The target is 3-dehydroquinate dehydratase from Streptococcus pneumoniae serotype 19F: MKLIVSVMPRSLEEAQALDATRYLDADIIEWRADYLPKEAILQVAPAIFEKFAGRELVFTLRTRSEGGEIDLSPEEYIHLIKEVAQFYQPDYIDFEYYSYKDVFEEMLDFPNLVLSYHNFQETPENMMEILSELTILNPKLVKVAVMAHTEQDVLDLMNYTRGFKTLNPEQEYVTISMGKVGKVSRITADVTGSSWSFASLDEVSAPGQISLASMKKIREILDEA

The starting design was a 65-residue minibinder: MKKASKSTDNKIKAQVSLGLDFMKKYKERVEKALSNISKSPDYAVEAEKVKEGGKEKVRFNVYEL

Folding the sequences together gives this model.
Amino acid sequence: MKLIVSVMPRSLEEAQALDATRYLDADIIEWRADYLPKEAILQVAPAIFEKFAGRELVFTLRTRSEGGEIDLSPEEYIHLIKEVAQFYQPDYIDFEYYSYKDVFEEMLDFPNLVLSYHNFQETPENMMEILSELTILNPKLVKVAVMAHTEQDVLDLMNYTRGFKTLNPEQEYVTISMGKVGKVSRITADVTGSSWSFASLDEVSAPGQISLASMKKIREILDEA
Amino acid sequence: MKKASKSTDNKIKAQVSLGLDFMKKYKERVEKALSNISKSPDYAVEAEKVKEGGKEKVRFNVYEL
């Protein structure tokens, strides 16, 4: 179970003030660049990539339609992704496949894509279609985060994840049942084959996140012989 | 690719629908994924045309043999 923590600076000053030593217990750092104005993202990028040099990094533009803080046209979205990919070469690039299908072909052969889907309203009836399509596209990682309203929603997503991982052992998955009822899905990686478990440090980036300190303790307990 | 009859409905292992536009656009990838499933002697796959949410799709029914 790999631990990932998001950093969400709202300005160049906030990015420069980040204390990288606070993130040493995390395996992966996600830069949520959507907390910046779109015109500031490329100005701030050097500070982030210098601050976390040597760390495994995810570049994420989480758009408003998928629960983030930024609105981008398809042209703006693909431009920012390509600039960051070209100049900084993050270990992963998050791509909101369903929100940006019209420009996805420009990224089809990128080796480090996280193809993501977020639904903050429900666990949709077509989860198997979503997982199948994203799996067939064969990105570096398939990420699905959906709102759970019932215990059955949580069990269904866990069962889908296990099934897809069993049939596709070389494909990486991250699946999350968001919300209080879904918190358990953040600690069940050993059962489902899900990879990253998101943890919070100062503020949450999604409903139901568990603190980095608690996630570290949970991982230690689950790894005991 | 019809091995199982409807008399084995309680043996359906999985059911997945894919949109026609996705299947057309990513035909080779879809065919590779289906080929990997059909290599197993333990499963049969049937395809049927369906309409879900107002969109035309192909539903794949996976049966345990």
């Amino acid at each position: 179970m790999k631990l990932i923590v998001s950093v969400m600076p709202r300005s160049l000053e906030e990015a420069q003030a980040l204390d990288a030593t606070r993130y040493l217990d995390a395996d992966i750092i996600e830069w949520r660049a959507d907390y910046l104005p779109k015109e500031a993202i490329l100005q701030v990028a050097p500070a982030i990539f210098e601050k976390f040099a040597g760390r495994e990094l995810v570049f994420t533009l989480r758009t408003r339609s998928e629960g983030g803080e930024i609105d981008l046209s398809p042209e703006e979205y693909i431009h920012l992704i390509k600039e960051v990919a070209q100049f900084y070469q993050p270990d992963y690039i998050d791509f909101e496949y369903y929100s940006y299908k019209d420009v996805f072909e420009e990224m089809l052969d990128f080796p480090n894509l996280v193809l993501s889907y977020h639904n903050f309203q429900e666990t949709p009836e077509n989860m198997m279609e979503i997982l199948s399509e994203l799996t067939i596209l064969n990105p570096k990682l398939v990420k699905v985060a959906v709102m759970a309203h019932t215990e059955q929603d949580v069990l269904d997503l866990m069962n889908y994840t296990r099934g897809f991982k069993t049939l596709n052992p070389e494909q990486e998955y991250v699946t999350i049942s968001m919300g209080k009822v879904g918190k358990v899905s953040r600690i069940t990686a050993d059962v489902t084959g899900s990879s990253w478990s998101f943890a919070s440090l100062d503020e949450v980036s999604a409903p139901g996140q568990i603190s980095l300190a608690s996630m570290k303790k949970i991982r230690e307990i689950l790894d005991e012989a | 690719m019809k091995k199982a009859s409807k008399s084995t409905d309680n043996k359906i292992k999985a059911q997945v629908s894919l949109g026609l536009d996705f299947m057309k656009k990513y035909k080779e990838r879809v065919e590779k994924a289906l080929s990997n499933i059909s290599k197993s002697p333990d499963y049969a796959v049937e395809a049927e045309k369906v309409k879900e949410g107002g969109k035309e799709k192909v539903r794949f029914n996976v049966y345990e043999l």

The site was a mostly helical surface where the target's hydrophobic Phe104, Leu108, Ile136 and Leu137 lay among the acidic Glu105, Glu129 and Glu133. The binder's Phe22 rested against target Glu133, Ile136 and Leu137, and its Val30 against Ile136. Binder Tyr26 lay across target Phe104, Glu105, Leu108 and Leu137 and hydrogen-bonded to Glu105. The binder's Arg29 hydrogen-bonded to the backbone of target Leu137, its Val16 met Met128, and its Lys25 and Lys57 formed salt bridges with Glu105 and Glu129, respectively.

Residues numbered above 65 always belong to the target, and all mutations were in the binder. Every structure and binding effect described here was computed, not measured.

## Variant 1: Phe60Tyr

In simulations of the complex, the Phe60Tyr variant was predicted to bind about as favorably as the starting design. Neither ring made lasting contact with the target from this position in strand 3, so the added hydroxyl had no evident partner there. The binder adopted a different pose, which the local contacts did not explain. The starting design remained the current lead.

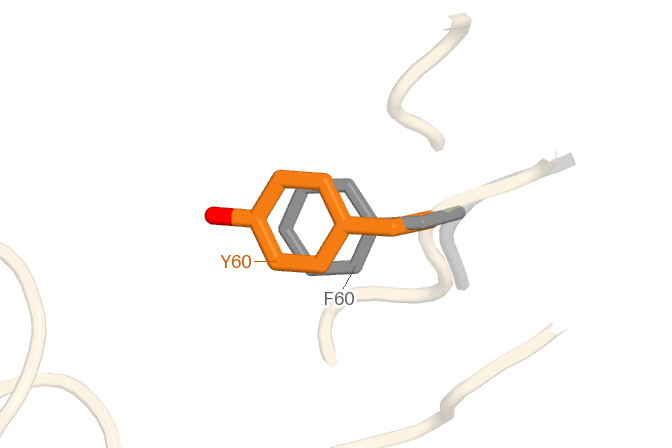
Phe60Tyr, with the old binder overlaid on the new pose, the old side chain gray and the new one orange; target residues, blue in close-ups, are too distant to appear. Here and below, any dashes link polar atoms that lie close in one sampled model; only those that persist from model to model count as bonds in the text.

## Variant 2: Tyr26Phe

For binding to the target, Tyr26Phe was predicted to be strongly detrimental. This loop tyrosine had combined hydrophobic packing with a hydrogen bond to target Glu105. Phenylalanine kept the ring but lacked the hydroxyl, and the binder could no longer be placed reliably. The hydroxyl may have suited this boundary between acidic and hydrophobic surface, and tyrosine was kept.

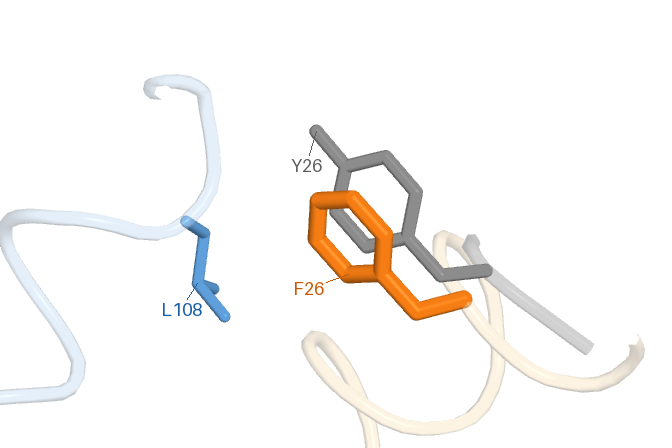
Tyr26Phe near target Leu108, with the old binder overlaid on the new pose.

## Variant 3: Leu18Phe, Gly19Tyr and Phe22Lys

My read on the prediction for Leu18Phe, Gly19Tyr and Phe22Lys together: probably a large loss in affinity. In strand 1, Leu18 and Gly19 had only grazed the target around Glu129 and Glu133, while Phe22 in helix 1 had been well seated. The variant added bulk to the strand and replaced the helix's ring with a charge, and it had no dependable pose. Any of these mutations could have contributed, and none was retained.

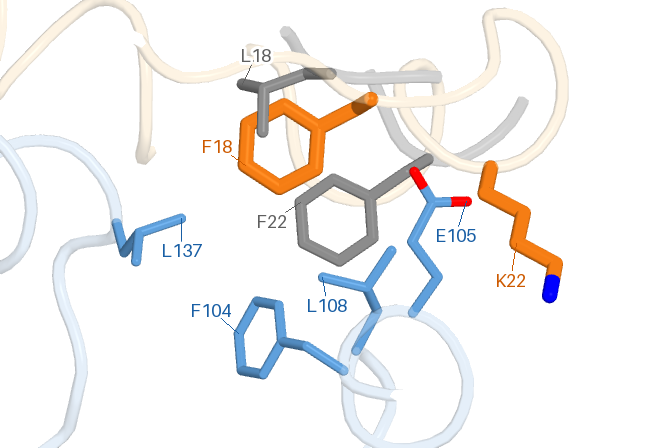
Phe22Lys and Leu18Phe with target Phe104, Glu105, Leu108 and Leu137, the old binder overlaid on the new pose.

## Variant 4: Phe22Lys

The binder bearing Phe22Lys alone underperformed the current lead in the calculations. The ring's packing against target Glu133, Ile136 and Leu137 gave way to an uncertain pose. Lysine could in principle pair with the glutamate, but it was probably a poor cover for the two hydrophobic side chains. The loss was smaller than in variant 3, suggesting that the strand mutations had added harm there. Phe22 stayed.

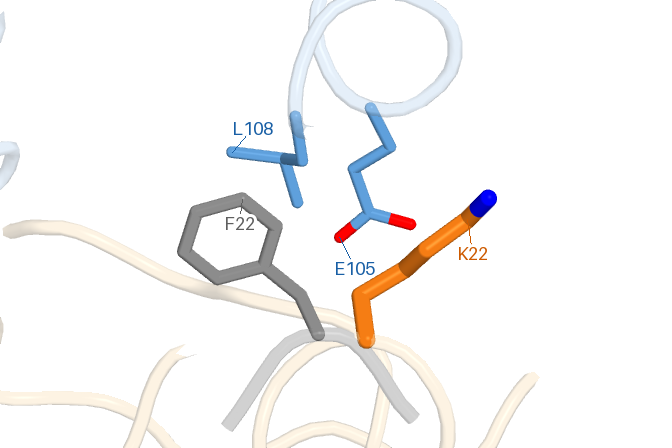
Phe22Lys with target Glu105 and Leu108, the old binder overlaid on the new pose.

## Variant 5: Ala33Ser

In simulations, the Ala33Ser variant had about the same predicted affinity as the current lead. Both small side chains merely brushed target Ile136 from helix 2, so there was probably little packing to lose. Elsewhere, binder Ala14 reached target Gly163, and Lys13 met Thr166 while approaching the similarly charged Arg162. Binder Val16 left Met128. The mutation was not carried forward.

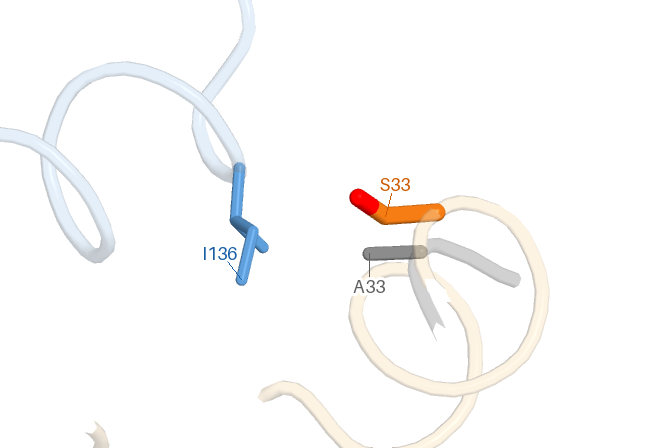
Ala33Ser beside target Ile136.

## Variant 6: Arg29Lys

For binding, Arg29Lys was predicted to be neutral. Arginine in helix 2 had hydrogen-bonded to the backbone of target Leu137, whereas the shorter lysine only skimmed Leu108, Ile136 and Leu137. The pose shifted, and the binder lost both the Tyr26 hydrogen bond and the Val16 contact. New packing of binder Ala14 on target Leu167, and of Gln15 and Ser17 on Met128, may have compensated. The current lead kept arginine.

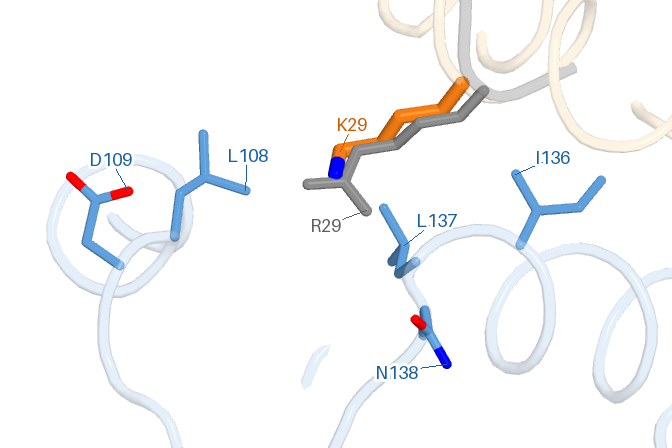
Arg29Lys with target Leu108, Asp109, Ile136, Leu137 and Asn138.

## Variant 7: Gly19Arg, Ala33Val and Lys57Arg

My read on the modelling of Gly19Arg, Ala33Val and Lys57Arg: probably a gain in affinity. Where glycine had hardly reached the target, Arg19 formed a salt bridge with Glu133, although it also came near the positive Lys101. Val33 turned a glancing contact with target Ile136 into proper packing, and Arg57 in strand 3 preserved the salt bridge to Glu129.

Binder Val16 and Leu18 also settled against target Glu129, and Arg29 against Ile136. The gain could not be assigned to any one mutation, and all three entered the current lead.

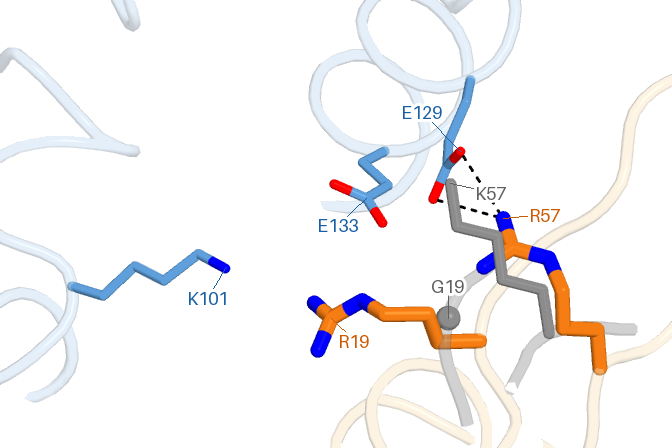
Gly19Arg and Lys57Arg with target Lys101, Glu129 and Glu133.

## Variant 8: Arg29Lys

The binder bearing Arg29Lys on this new background was predicted to underperform the current lead. Lysine still lay against target Ile136 and Leu137 but lost the backbone hydrogen bond. Strand 1 rearranged too, with binder Val16 and Leu18 losing contacts as Ala14, Gln15 and Ser17 gained others. The same hydrogen bond had disappeared without net cost in variant 6, so its value apparently depended on the surrounding interface. Arg29 was retained.

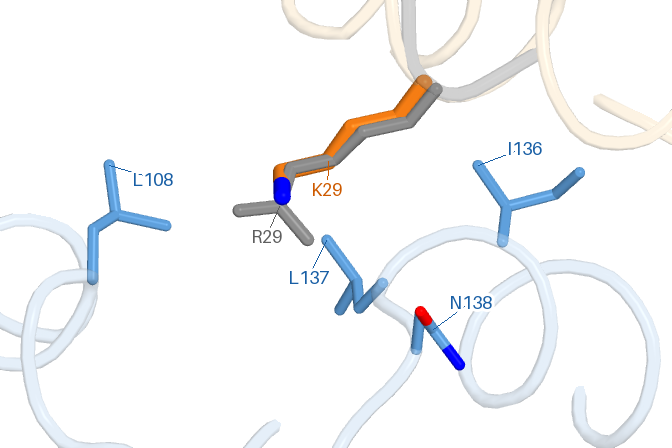
Arg29Lys with target Leu108, Ile136, Leu137 and Asn138.

## Variant 9: Met1Trp

In simulations, the Met1Trp variant was computed to bind far less favorably than the current lead. The methionine at the binder's N-terminus had made no persistent contact with the target, yet tryptophan there left the complex without a reliable arrangement. The contacts did not explain this result, and the mutation was dropped.

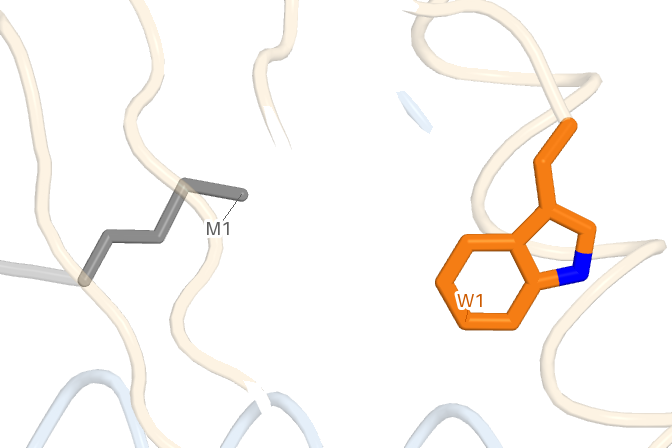
Met1Trp, with the old binder overlaid on the new pose and no target residue near enough to show.

## Variant 10: Phe22Ile

For binding, Phe22Ile was computed to be strongly detrimental. Phenylalanine had spanned target Glu133, Ile136 and Leu137, and with isoleucine the binder's placement became uncertain. Taken with the lysine result, this suggested that hydrophobicity alone was insufficient and that the position needed the reach and flat face of a ring. The current lead was unchanged.

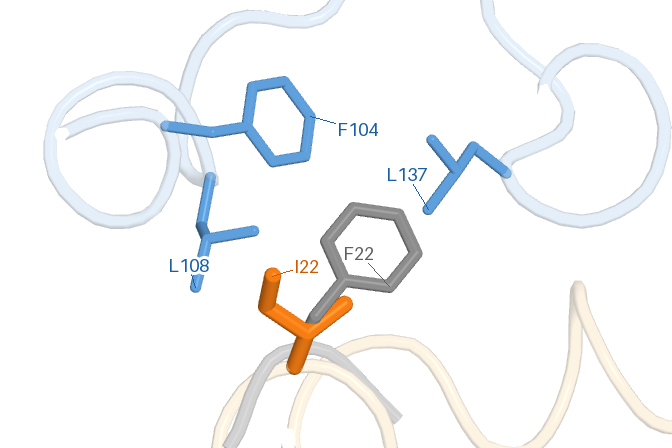
Phe22Ile with target Phe104, Leu108 and Leu137, the old binder overlaid on the new pose.

## Variant 11: Lys13Phe

My read on the prediction for Lys13Phe: probably a slight gain in affinity. Lysine in strand 1 had no stable partner in the current lead, whereas phenylalanine lay against target Gly163, Thr166 and Leu167. Glycine leaves room on a helix surface, which plausibly let the ring come close. Binder Val16 and Leu18 lost their packing on target Glu129, as did Arg29 on Leu137, perhaps limiting the benefit. This variant became the current lead.

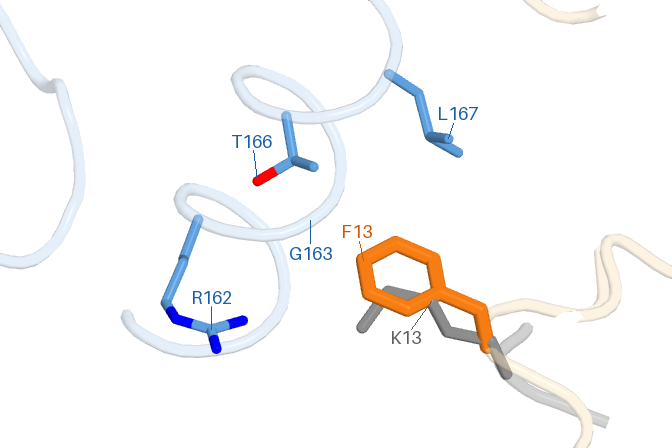
Lys13Phe with target Arg162, Gly163, Thr166 and Leu167.

## Variant 12: Lys51Ile

The binder bearing Lys51Ile performed like the current lead in the calculations. Neither side chain engaged the target from this position in strand 2, so the added hydrophobic surface had nothing there to cover. Binder Arg29 regained its packing on target Leu137 without an evident benefit. Lys51 stayed.

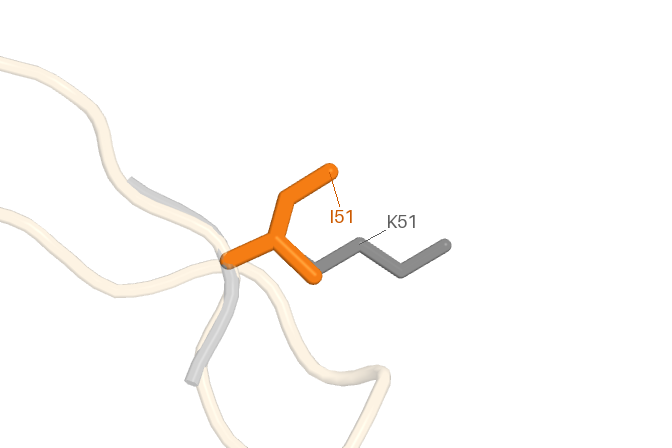
Lys51Ile, with no target residue near enough to show.

## Variant 13: Arg57Lys

In simulations, the Arg57Lys variant was predicted to bind about as favorably as the current lead. Both residues formed the salt bridge with target Glu129, so either positive side chain seemed adequate. Binder Leu18 gained packing on target Ser132 and Ile136, and Arg29 on Leu137. This reversion hinted that Lys57Arg had contributed little to variant 7, though the current lead kept Arg57.

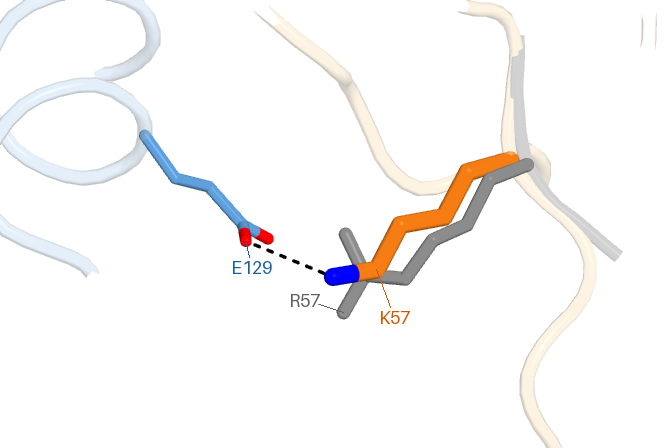
Arg57Lys beside target Glu129.

## Variant 14: Val30Arg

For binding, Val30Arg was predicted to be severely detrimental. Valine in helix 2 had sat against target Ile136, and no trustworthy pose emerged with arginine. A long, charged side chain was probably hard both to fit and to keep solvated in this hydrophobic contact. The mutation was discarded.

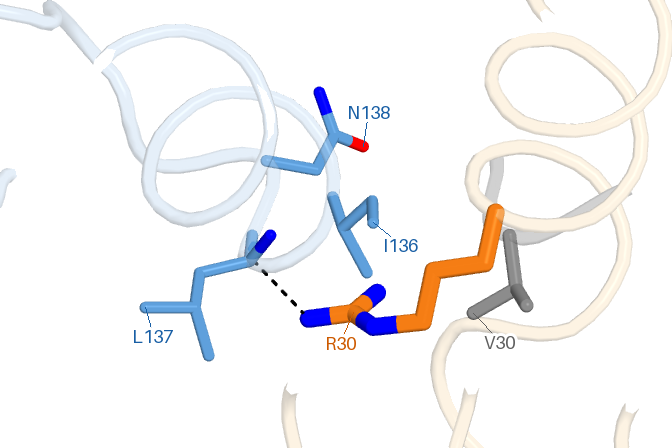
Val30Arg with target Ile136, Leu137 and Asn138, the old binder overlaid on the new pose.

## Variant 15: Val16Leu, Arg19Tyr and Ile37Asp

My read on the modelling of Val16Leu, Arg19Tyr and Ile37Asp: probably a large loss in affinity. Binder Val16 had contacted target Met128, Arg19 had been near Lys101, and Ile37 in helix 2 had rested on Leu167. The variant could not be positioned with confidence. Putting aspartate against a leucine was a plausible cause, but its effect was not separated from those of the strand mutations. None was kept.

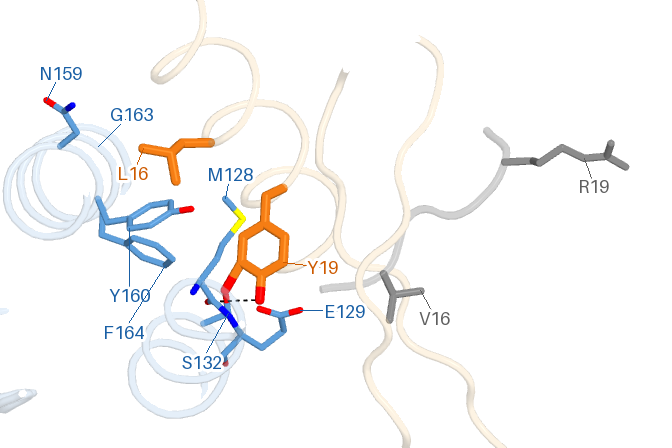
Arg19Tyr and Val16Leu with target residues including Met128, Glu129, Ser132 and Phe164, the old binder overlaid on the new pose.

## Variant 16: Arg19Pro

The binder bearing Arg19Pro outperformed the current lead in the predictions. By this stage Arg19 no longer showed its salt bridge to target Glu133 but remained near the positive Lys101. Proline only brushed target Glu129 and Glu133, while the neighboring binder Leu18 gained packing on Glu129 and Ser132. Relief of charge repulsion, or a more restricted backbone that positioned Leu18, could account for the gain. Pro19 was carried forward.

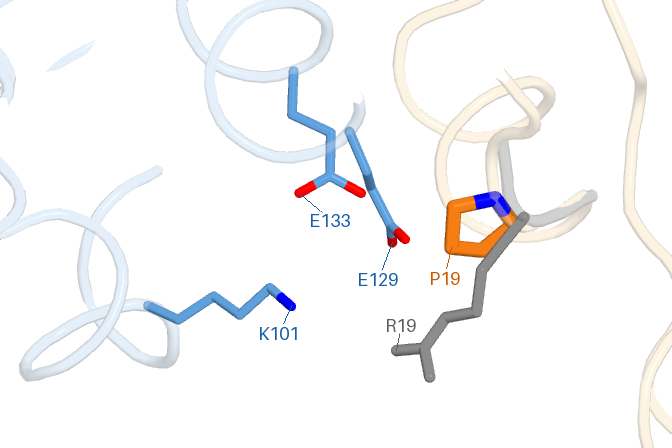
Arg19Pro with target Lys101, Glu129 and Glu133.

## Variant 17: Ala14Met

In simulations, the Ala14Met variant was predicted to bind more favorably than the current lead. Alanine in strand 1 had scarcely reached target Met128, whereas methionine nestled against Met128, Gly163, Phe164 and Leu167. Its long, flexible side chain probably filled hydrophobic space that alanine had left open, on the patch already contacted by binder Phe13. This variant became the current lead.

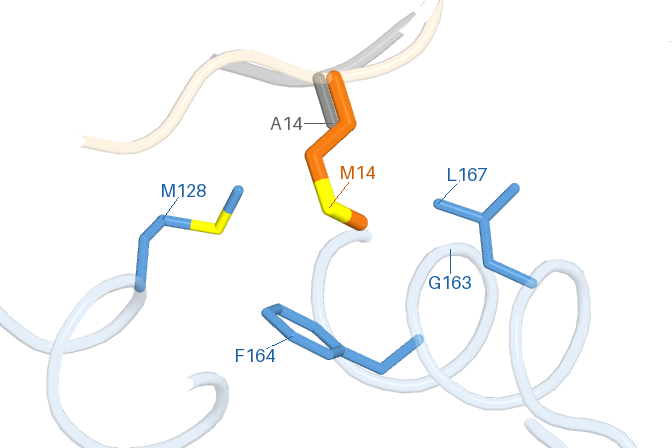
Ala14Met with target Met128, Gly163, Phe164 and Leu167.

## Variant 18: Phe22Ile

For binding on this background, Phe22Ile was again predicted to be strongly detrimental. Isoleucine kept contact with target Glu133 but lost Ile136 and Leu137. The hydrogen bond from binder Tyr26 to Glu105 also disappeared, as did the packing of Val33 on Ile136. The ring therefore seemed to support neighboring contacts as well as its own, and Phe22 was retained.

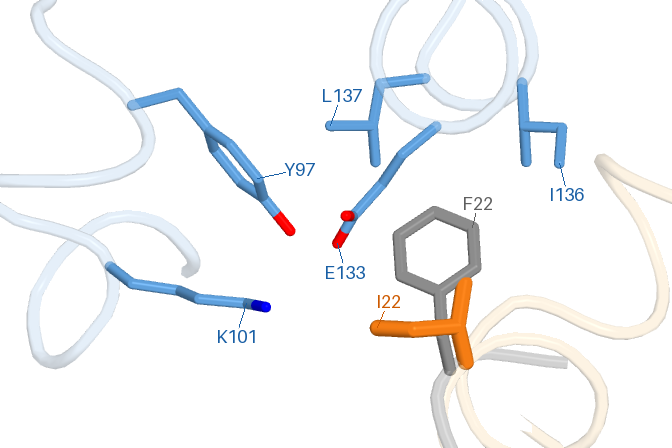
Phe22Ile with target Tyr97, Lys101, Glu133, Ile136 and Leu137.

## The final design and what the target wants

The best design overall was variant 17: MKKASKSTDNKIFMQVSLPLDFMKKYKERVEKVLSNISKSPDYAVEAEKVKEGGKERVRFNVYEL

It carried Lys13Phe, Ala14Met, Gly19Pro, Ala33Val and Lys57Arg relative to the start. It was predicted to bind far better than the starting design, with a confidently modelled interface.

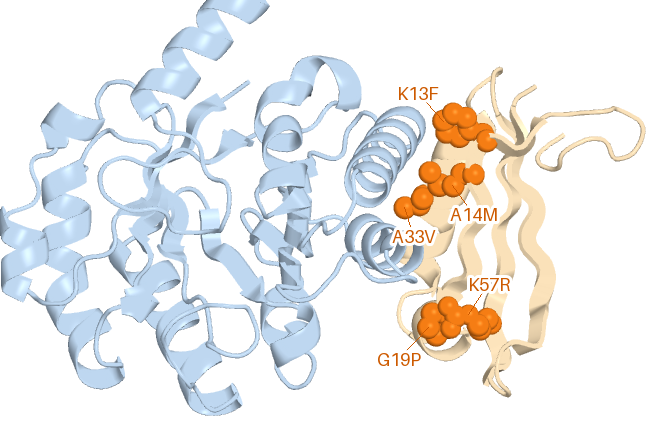
The final complex, with the target pale blue, the binder pale orange and the side chains that differ from the start as orange spheres.

The predictions favored hydrophobic coverage of two target patches. At Ile136 and Leu137, they favored the aromatic Phe22 on the binder, accompanied by compact valines at 30 and 33, although Val33 was never tested alone. At the patch formed by target Met128, Gly163, Phe164, Thr166 and Leu167, they favored large nonpolar side chains, namely Met14 and, more modestly, Phe13. Binder Val16, Ile37, Tyr43 and Val62 also lined this patch, but their individual contributions were untested.

Around that packing, the predictions favored Tyr26 with its hydroxyl available to target Glu105, and Arg29, which in the final model hydrogen-bonded to the backbones of Leu108 and Leu137. Positive binder residues at 25 and 57 paired with target Glu105 and Glu129, and lysine or arginine served about equally at 57. At binder position 19, near target Lys101, proline was preferred to arginine.

The predictions argued against lysine or isoleucine at binder position 22, arginine at 30, removal of the Tyr26 hydroxyl and, less certainly, an acid at 37. Mutations away from the interface offered no predicted gain at 51 or 60, and tryptophan at position 1 carried a large, unexplained penalty.